Side-chain swaps in a minibinder against a YbaK/aminoacyl-tRNA synthetase-associated domain-containing protein

Target sequence: MTNFEEKLINYITDNCIEAQHLTFQESCHSVEEAARAVKASPEDLVKNICFIDEQNNLIVAIVKGEDKVDTSKIRKLLNIKKVRPAKPDEILQKTGYICGGVPSFGYEAIYLVDSKVMDKDIVYSGGGSQNALVRISPQELLKANDGQVVDINK

Starting binder sequence: MKLTKEEKEEIIEEYLEELKKIFNENPELFEEVLKEFLEFLKKVIEDDGNLEEDIDEFMLEKVYNRYVN

Predicted starting complex, target first:
Amino acid sequence: MTNFEEKLINYITDNCIEAQHLTFQESCHSVEEAARAVKASPEDLVKNICFIDEQNNLIVAIVKGEDKVDTSKIRKLLNIKKVRPAKPDEILQKTGYICGGVPSFGYEAIYLVDSKVMDKDIVYSGGGSQNALVRISPQELLKANDGQVVDINK
Amino acid sequence: MKLTKEEKEEIIEEYLEELKKIFNENPELFEEVLKEFLEFLKKVIEDDGNLEEDIDEFMLEKVYNRYVN
């Protein structure tokens, strides 16, 4: 168990989040690998794609594994001119988690949850490492991150 | 605002290190993505557009949308 997985497990427990932390022998780095590990469809996975705006704010776009983020919708929603993907070192610095293991909660960010995610009963999100996932309902996910439900997929 | 050859090389080297970090534990995927990245660079480096913005779009479309959760 890594320090990042332990950090996330403690956060879930300390904040009484209704979620299950799962660890695997195989990699969960890609959406396809994660879906195989939990024996579920890629549409049951969420991606936590990290962006940086012009003021160095962290924006986390949460979309289904089969969907793609539309950055023009993000810019319009937040009334900002420019966003770019966060770099791996920026992800670690701003989230406290490594790239490929970023969870949907537990750090300061502007959280944008795509409306299609809310249509699921259960989703699997990053679990603090490339070998871990969090199983959580979309409602509990949104409660845990205090984010916005928006239309941000292509 | 034109970038010098040295400035372009420096930017590309930084993104190559990012790709190496992202795919550190999966060398087969790293080689696939590196191949795609080099082909992409052939298209954009001589156009003299905003190189960083072009590479950020590549990272989103070919790396983060596909591989990172």
């Amino acid at each position: 168990m890594t320090n990042f997985e332990e950090k996330l497990i403690n956060y879930i427990t300390d904040n009484c989040i209704e979620a299950q932390h799962l660890t695997f022998q195989e990699s969960c780095h890609s959406v396809e690998e994660a879906a195989r590990a939990v024996k579920a469809s890629p549409e049951d996975l969420v991606k936590n794609i990290c962006f940086i705006d012009e003021q160095n704010n962290l924006i986390v776009a949460i979309v289904k594994g089969e969907d793609k983020v539309d950055t023009s919708k993000i810019r319009k929603l937040l009334n900002i001119k420019k966003v770019r993907p966060a770099k791996p070192d920026e992800i670690l610095q701003k989230t406290g988690y490594i790239c490929g293991g970023v969870p949907s909660f537990g750090y300061e960010a502007i959280y944008l949850v795509d409306s299609k995610v809310m249509d699921k009963d259960i989703v699997y999100s990053g679990g603090g490492s490339q070998n871990a996932l969090v199983r959580i309902s979309p409602q509990e996910l949104l409660k845990a991150n205090d984010g916005q439900v928006v239309d941000i997929n292509k | 605002m034109k970038l010098t050859k040295e400035e372009k090389e420096e930017i590309i080297e930084e993104y190559l290190e990012e790709l190496k970090k992202i795919f550190n534990e999966n060398p087969e995927l790293f080689e696939e993505v590196l191949k795609e990245f080099l082909e992409f660079l052939k298209k954009v480096i001589e156009d003299d557009g905003n190189l960083e913005e072009d590479i950020d779009e590549f990272m989103l479309e070919k790396v983060y949308n596909r591989y990172v959760n």

The site includes a stretch of the target running from Lys82 to Asp89, where charged side chains lie among two prolines, Pro85 and Pro88. It also takes in the strand residues Lys47 and Phe51, and loops carrying His29, Lys68, Cys99 and Lys154. The 69-residue binder meets this surface with its first helix, its third helix and a short C-terminal tail.

All structures and binding outcomes here are computational estimates, and none has been measured. Each round makes one swap in the incumbent, the best design so far.

Round 1 puts glutamine in place of Glu53, in the binder's third helix, and the result is expected to be a weaker binder. Glu53 forms a salt bridge with target Lys82, whereas glutamine, similar in size but neutral, finds no lasting partner. A new backbone hydrogen bond between binder Ile22 and target His29 apparently does not make up the loss.

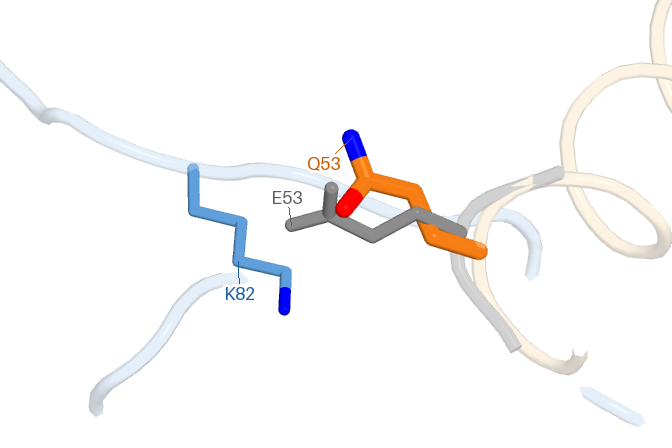
Glutamine in place of Glu53 near target Lys82, with the old side chain gray, the new one orange and the target's residue blue. Each close-up shows one of several predicted models, with close polar atoms joined by dashes; the text follows the consensus of the predictions, so the two can differ.

Round 2 tries valine in place of Glu53, which is also expected to give a weaker binder. This short, nonpolar side chain cannot pair with target Lys82. Binder Asn69 gains a hydrogen bond to the backbone of target Asn48, but the missing salt bridge probably counts for more.

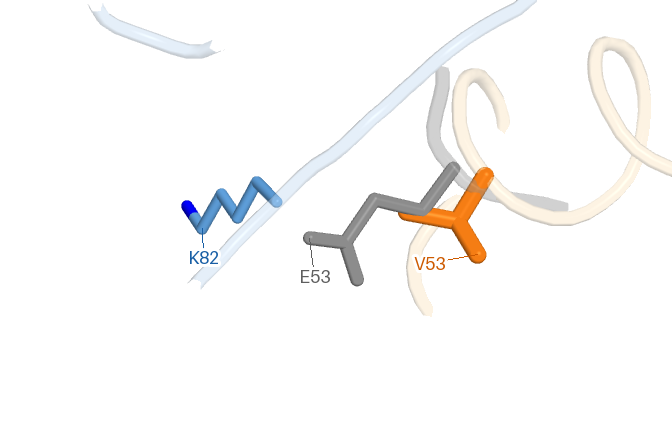
Valine in place of Glu53, shown with target Lys82.

In round 3, aspartate goes in place of Val68 in the tail, and a much weaker binder is expected. Valine rests against target Cys99, while aspartate only grazes target His29 and Gly100. Binder Phe23 also leaves His29, and binder Tyr64 loses its hydrogen bond to target Ala86, suggesting that the charge unsettles more than its own position. The starting design remains the incumbent.

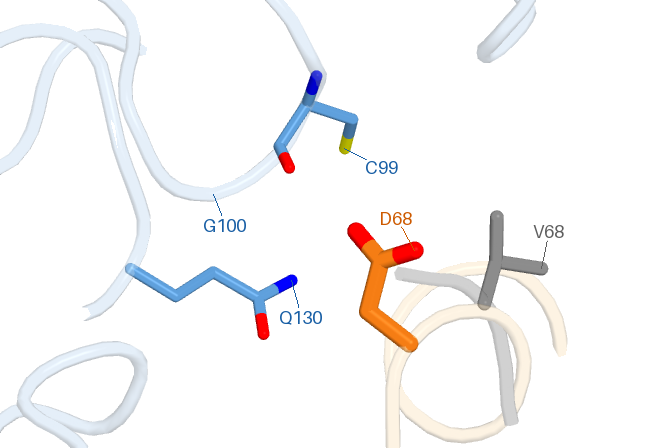
Aspartate in place of Val68, with the old binder overlaid on the new pose and target Cys99, Gly100 and Gln130 drawn.

Round 4 sets serine in place of Glu18, in the first helix. This design is expected to be a stronger binder and becomes the incumbent. Glutamate lies against target Lys87 and Pro88 and forms a salt bridge with the lysine. Serine keeps only the proline contact, and binder Glu14 now settles against Lys87. The smaller side chain may let the helix sit more comfortably, even at the price of an ion pair.

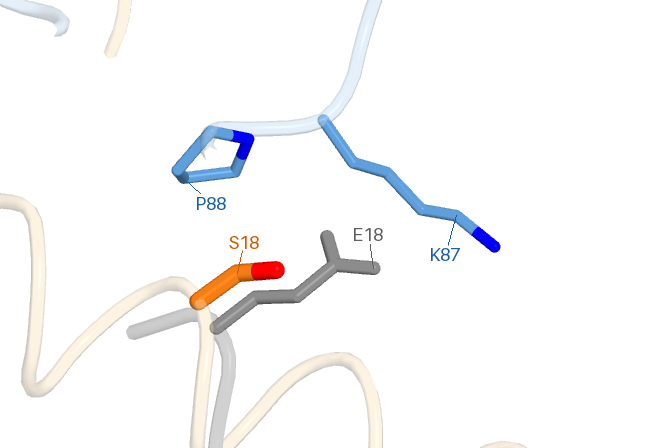
Serine in place of Glu18, beside target Lys87 and Pro88.

With methionine in place of Tyr67, at the end of the third helix, round 5 is expected to yield a much weaker binder. Tyrosine only skims target His29, Ser30 and Val31, while methionine leans on target Cys99. Elsewhere, binder Glu53 loses its salt bridge to target Lys82, and binder Asn65 comes away from target Lys68. Binder Lys21 and Glu28 gain packing against target Asp89 and His29 respectively, but Glu28 also nears the like charge of target Glu33. These wider shifts may outweigh the new contacts.

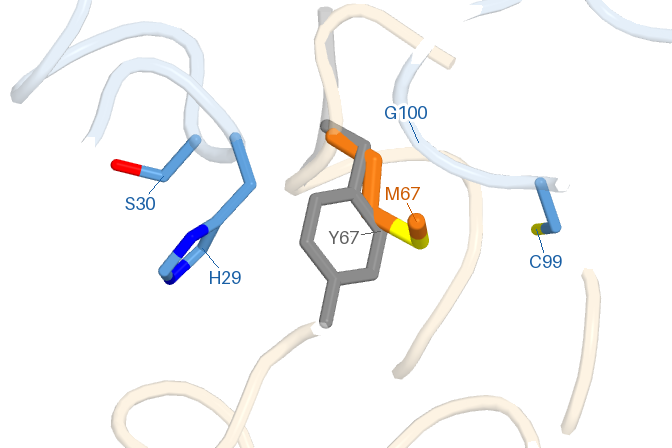
Methionine in place of Tyr67, with target His29, Ser30, Cys99 and Gly100.

Round 6 introduces lysine in place of Glu53, and the design is expected to be a weaker binder than the incumbent. Lysine carries the same charge as target Lys82 and holds no stable contact with the target. All three replacements at this position remove the salt bridge, making that loss the likely common cause.

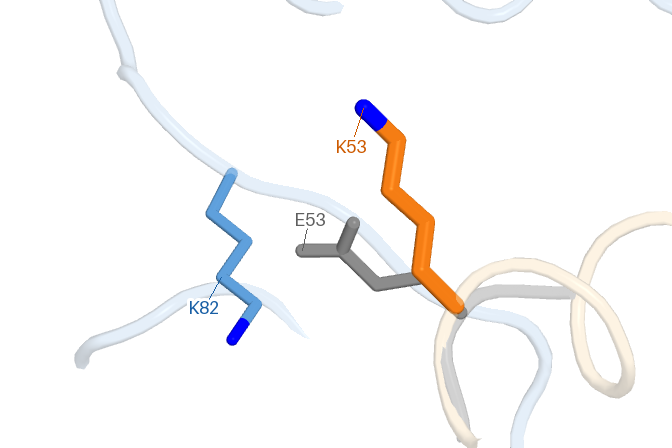
Lysine in place of Glu53, shown with target Lys82.

Methionine in place of Tyr64, in the third helix, is the swap for round 7, and it is expected to make a far weaker binder. Tyrosine lies against target Pro85 and hydrogen-bonds to the backbone of target Ala86. With methionine, the binder cannot be placed reliably on the target. Both the ring and the hydroxyl plausibly help, though this swap does not separate their contributions.

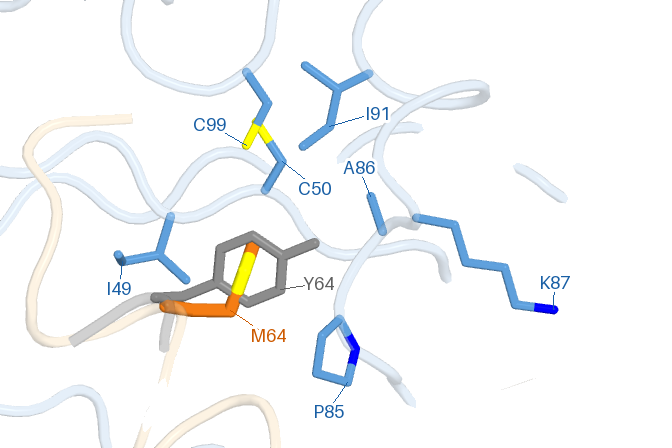
Methionine in place of Tyr64, among target residues including Ile49, Pro85, Ala86 and Ile91.

Round 8 puts leucine in place of Val68, and predicted binding is about the same. In this incumbent, valine only brushes target His29, Lys47 and Gly100. Leucine's backbone hydrogen-bonds to that of His29, and binder Tyr67 gains contact with target Ser30. The position seems to tolerate a larger nonpolar side chain, but the added contacts bring no clear benefit, so valine stays.

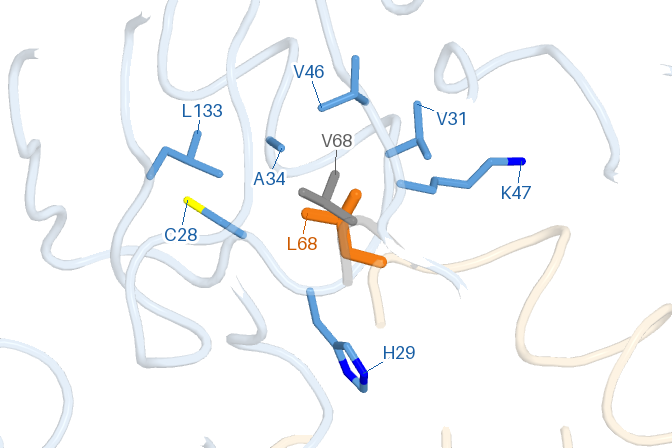
Leucine in place of Val68, with target residues including His29, Val31 and Lys47.

Round 9 tests alanine in place of Leu60, in the third helix. A much weaker binder is expected. Leucine sits against the aromatic ring of target Phe51, and the alanine variant has no dependable bound arrangement. A lone methyl group is probably too short to maintain that hydrophobic contact.

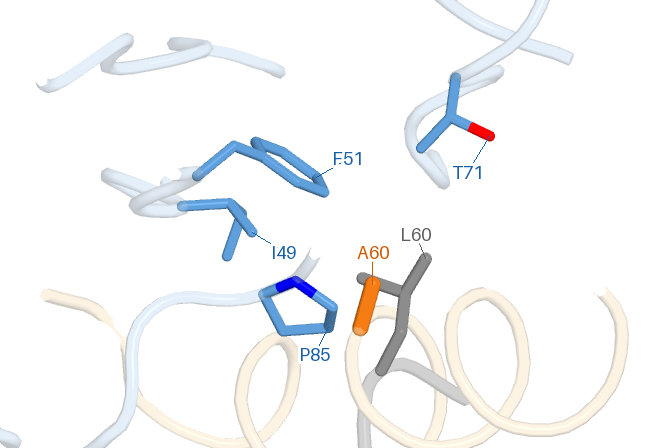
Alanine in place of Leu60, with target Ile49, Phe51, Thr71 and Pro85.

Round 10 brings isoleucine in place of Asn69, the binder's C-terminal residue, and the result is expected to be a stronger binder. Asparagine makes only glancing contact with target Val46 to Asn48 and Gly100 to Val102. Isoleucine nestles against target Ser30 and Val31, where its branched hydrocarbon likely gives the tail a firmer resting place. The new incumbent carries both Ser18 and Ile69.

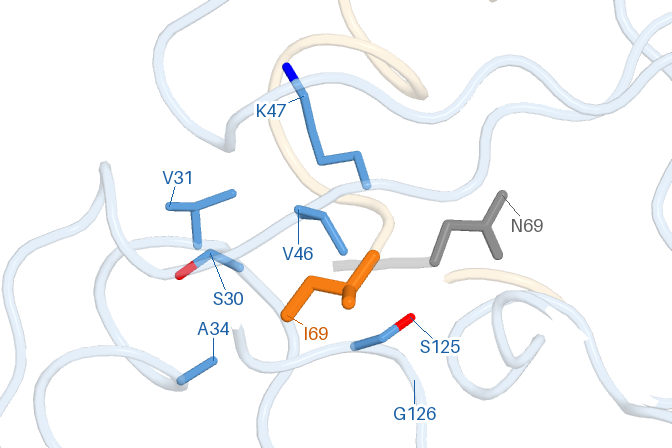
Isoleucine in place of Asn69, with target residues including Ser30, Val31, Val46 and Lys47.

In round 11, asparagine in place of Leu60 is expected to produce a far weaker binder. Where leucine meets target Phe51, asparagine leaves the binder without a trustworthy placement. The two side chains are roughly alike in size, which suggests that the position needs nonpolar character as well as bulk.

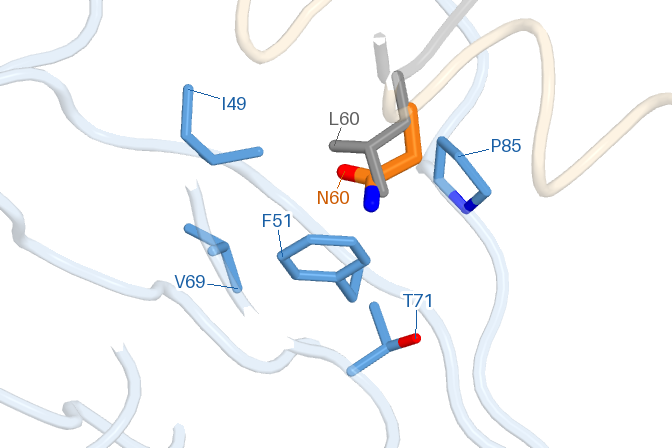
Asparagine in place of Leu60, with target Ile49, Phe51, Val69, Thr71 and Pro85.

Round 12 puts glutamate back in place of Ser18, and a weaker binder is expected. Packing and a salt bridge with target Lys87 return alongside the Pro88 contact, and binder Ile69 gains a backbone hydrogen bond with target His29. However, binder Tyr15 loses contact with Lys87, as does binder Val68 with target Cys99. Serine is thus favored with either residue at the C-terminus, perhaps because it leaves Lys87 accessible to neighboring binder side chains.

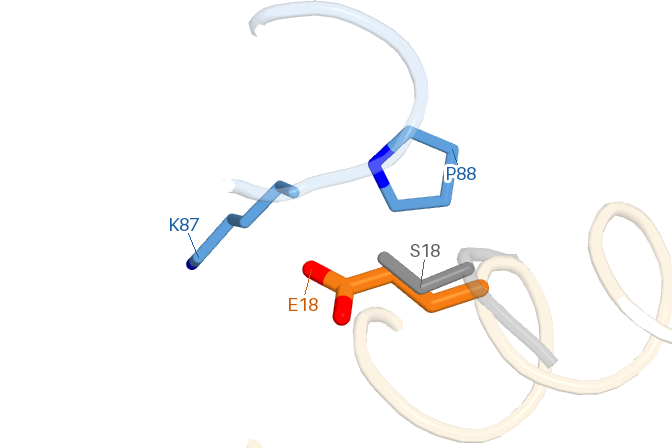
Glutamate in place of Ser18, beside target Lys87 and Pro88.

Valine goes in place of Leu60 in round 13, giving what is expected to be a weaker binder. Valine still reaches target Phe51 and also meets target Pro85. Binder Glu25 and Tyr64 gain contacts with target His29 and Ile49 respectively, while binder Val68 leaves target Cys99. The setback is smaller than with alanine or asparagine, consistent with valine preserving the hydrophobic contact but fitting less well than leucine.

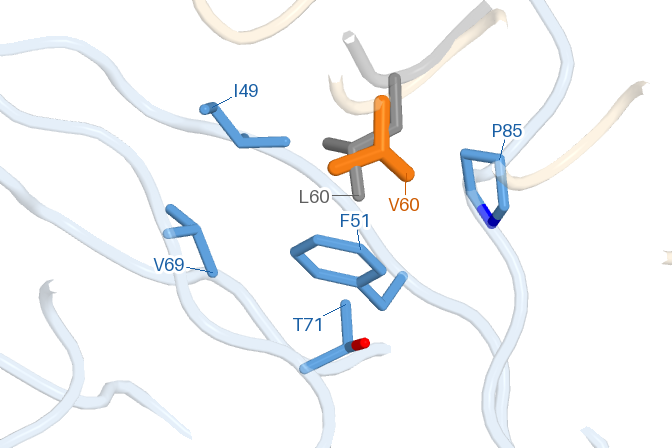
Valine in place of Leu60, with target Ile49, Phe51, Val69, Thr71 and Pro85.

Round 14 tries tryptophan in place of Glu61, in the third helix, and the design is expected to be a much weaker binder. A salt bridge with target Lys154 gives way to packing against that lysine and target Lys68. Binder Ile22 and Tyr64 gain contact with target Cys99, and binder Asn65 adds a hydrogen bond to target Lys47. Yet Asn65 slips off Lys68, and binder Lys21 off target Pro88. The lost charge, the added bulk or both may be responsible.

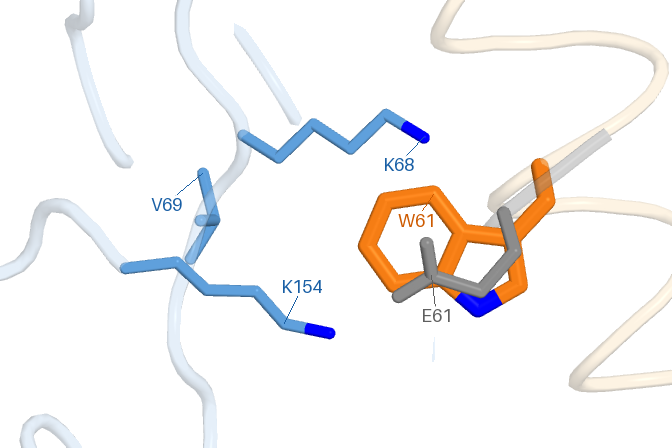
Tryptophan in place of Glu61, with target Lys68, Val69 and Lys154.

Round 15 revisits aspartate in place of Val68, now next to Ile69, and it is expected to be a weaker binder. Valine rests on target Cys99 in this incumbent, while aspartate merely skirts that residue and several others. Binder Ile69 also loses its contact with target Val31. The penalty is milder than in round 3, but a negative charge again seems ill suited to this largely nonpolar contact.

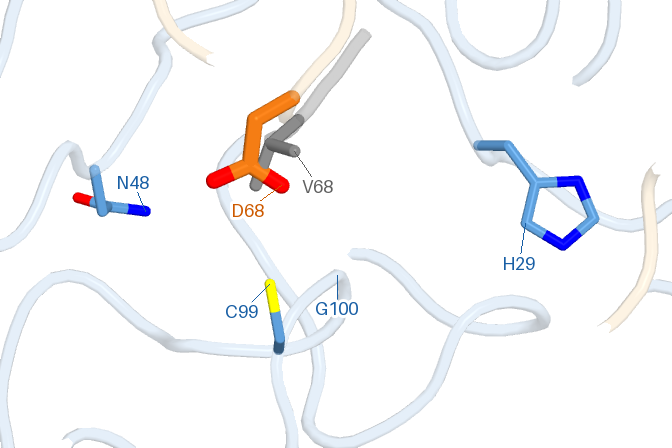
Aspartate in place of Val68, with target His29, Asn48, Cys99 and Gly100.

For round 16, histidine stands in place of Glu25, in the loop after the first helix. The design is expected to be neither a stronger nor a weaker binder, and the incumbent stays. Glutamate's hydrogen bond to target Ser27 disappears, and histidine hardly reaches target Gln130. Binder Ile69 gains a backbone hydrogen bond with target His29 as binder Val68 leaves target Cys99. These changes may cancel, or each may matter little.

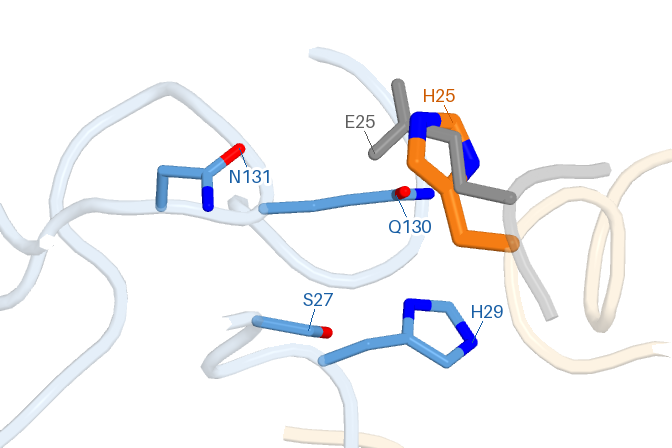
Histidine in place of Glu25, with target Ser27, His29, Gln130 and Asn131.

Round 17 uses aspartate in place of Glu52, in the third helix, and a much weaker binder is expected. Glutamate forms a salt bridge with target Lys87, but aspartate has no persistent target contact. The charge is unchanged, so the likely problem is reach, since aspartate is one methylene shorter. The contacts alone do not explain why the penalty is so large.

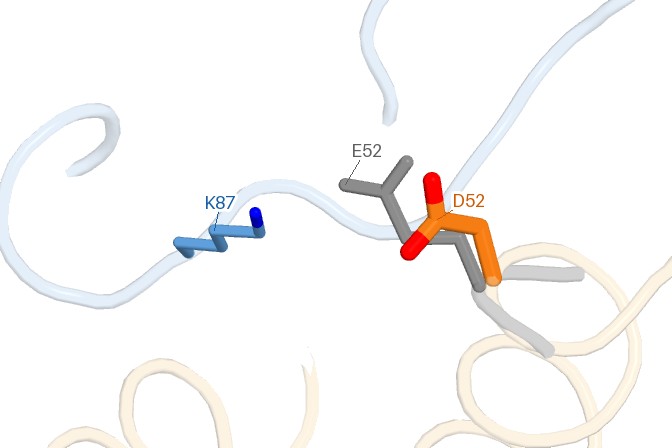
Aspartate in place of Glu52, shown with target Lys87.

Round 18 sets serine in place of Leu60, which is expected to make a far weaker binder. No convincing complex emerges once leucine's contact with target Phe51 is removed. Serine is both small and polar, so it probably combines the shortcomings of alanine and asparagine.

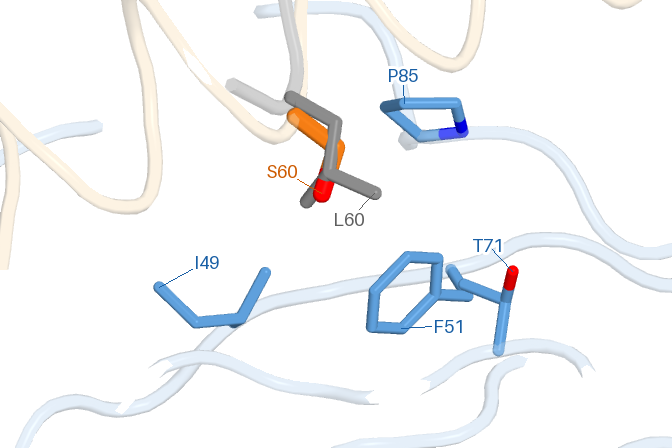
Serine in place of Leu60, with target Ile49, Phe51, Thr71 and Pro85.

The best design overall is the incumbent from round 10, with serine in place of Glu18 and isoleucine in place of Asn69. It is expected to be a much stronger binder than the starting design, and its interface is predicted with confidence.

Final binder sequence: MKLTKEEKEEIIEEYLESLKKIFNENPELFEEVLKEFLEFLKKVIEDDGNLEEDIDEFMLEKVYNRYVI

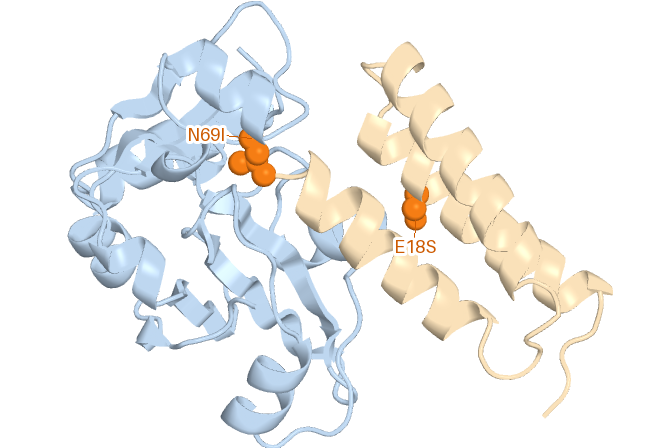
The whole final complex, with the target pale blue, the binder pale orange and the side chains that differ from the start as orange spheres.

The predictions favor a binder anchored by its third helix. Position 60 needs a hydrophobic side chain against target Phe51, with leucine the best of those tried, and position 64 favors a tyrosine that lies on target Pro85 and hydrogen-bonds to the backbone of target Ala86. Around these, glutamates at binder positions 52, 53 and 61 pair with target Lys87, Lys82 and Lys154 respectively. On the first helix, a small serine at 18 suits target Pro88. Toward the C-terminus, the predictions favor keeping tyrosine at 67, followed by valine or leucine at 68 and isoleucine at 69 against target Ser30 and Val31.

They disfavor small or polar residues at binder position 60, methionine at 64 or 67, and aspartate at 68. They also argue against shortening Glu52, neutralizing or reversing Glu53, and trading Glu61 for tryptophan. Extra contacts alone are a poor guide: at position 18, predicted binding is stronger with serine than with a glutamate that adds a salt bridge.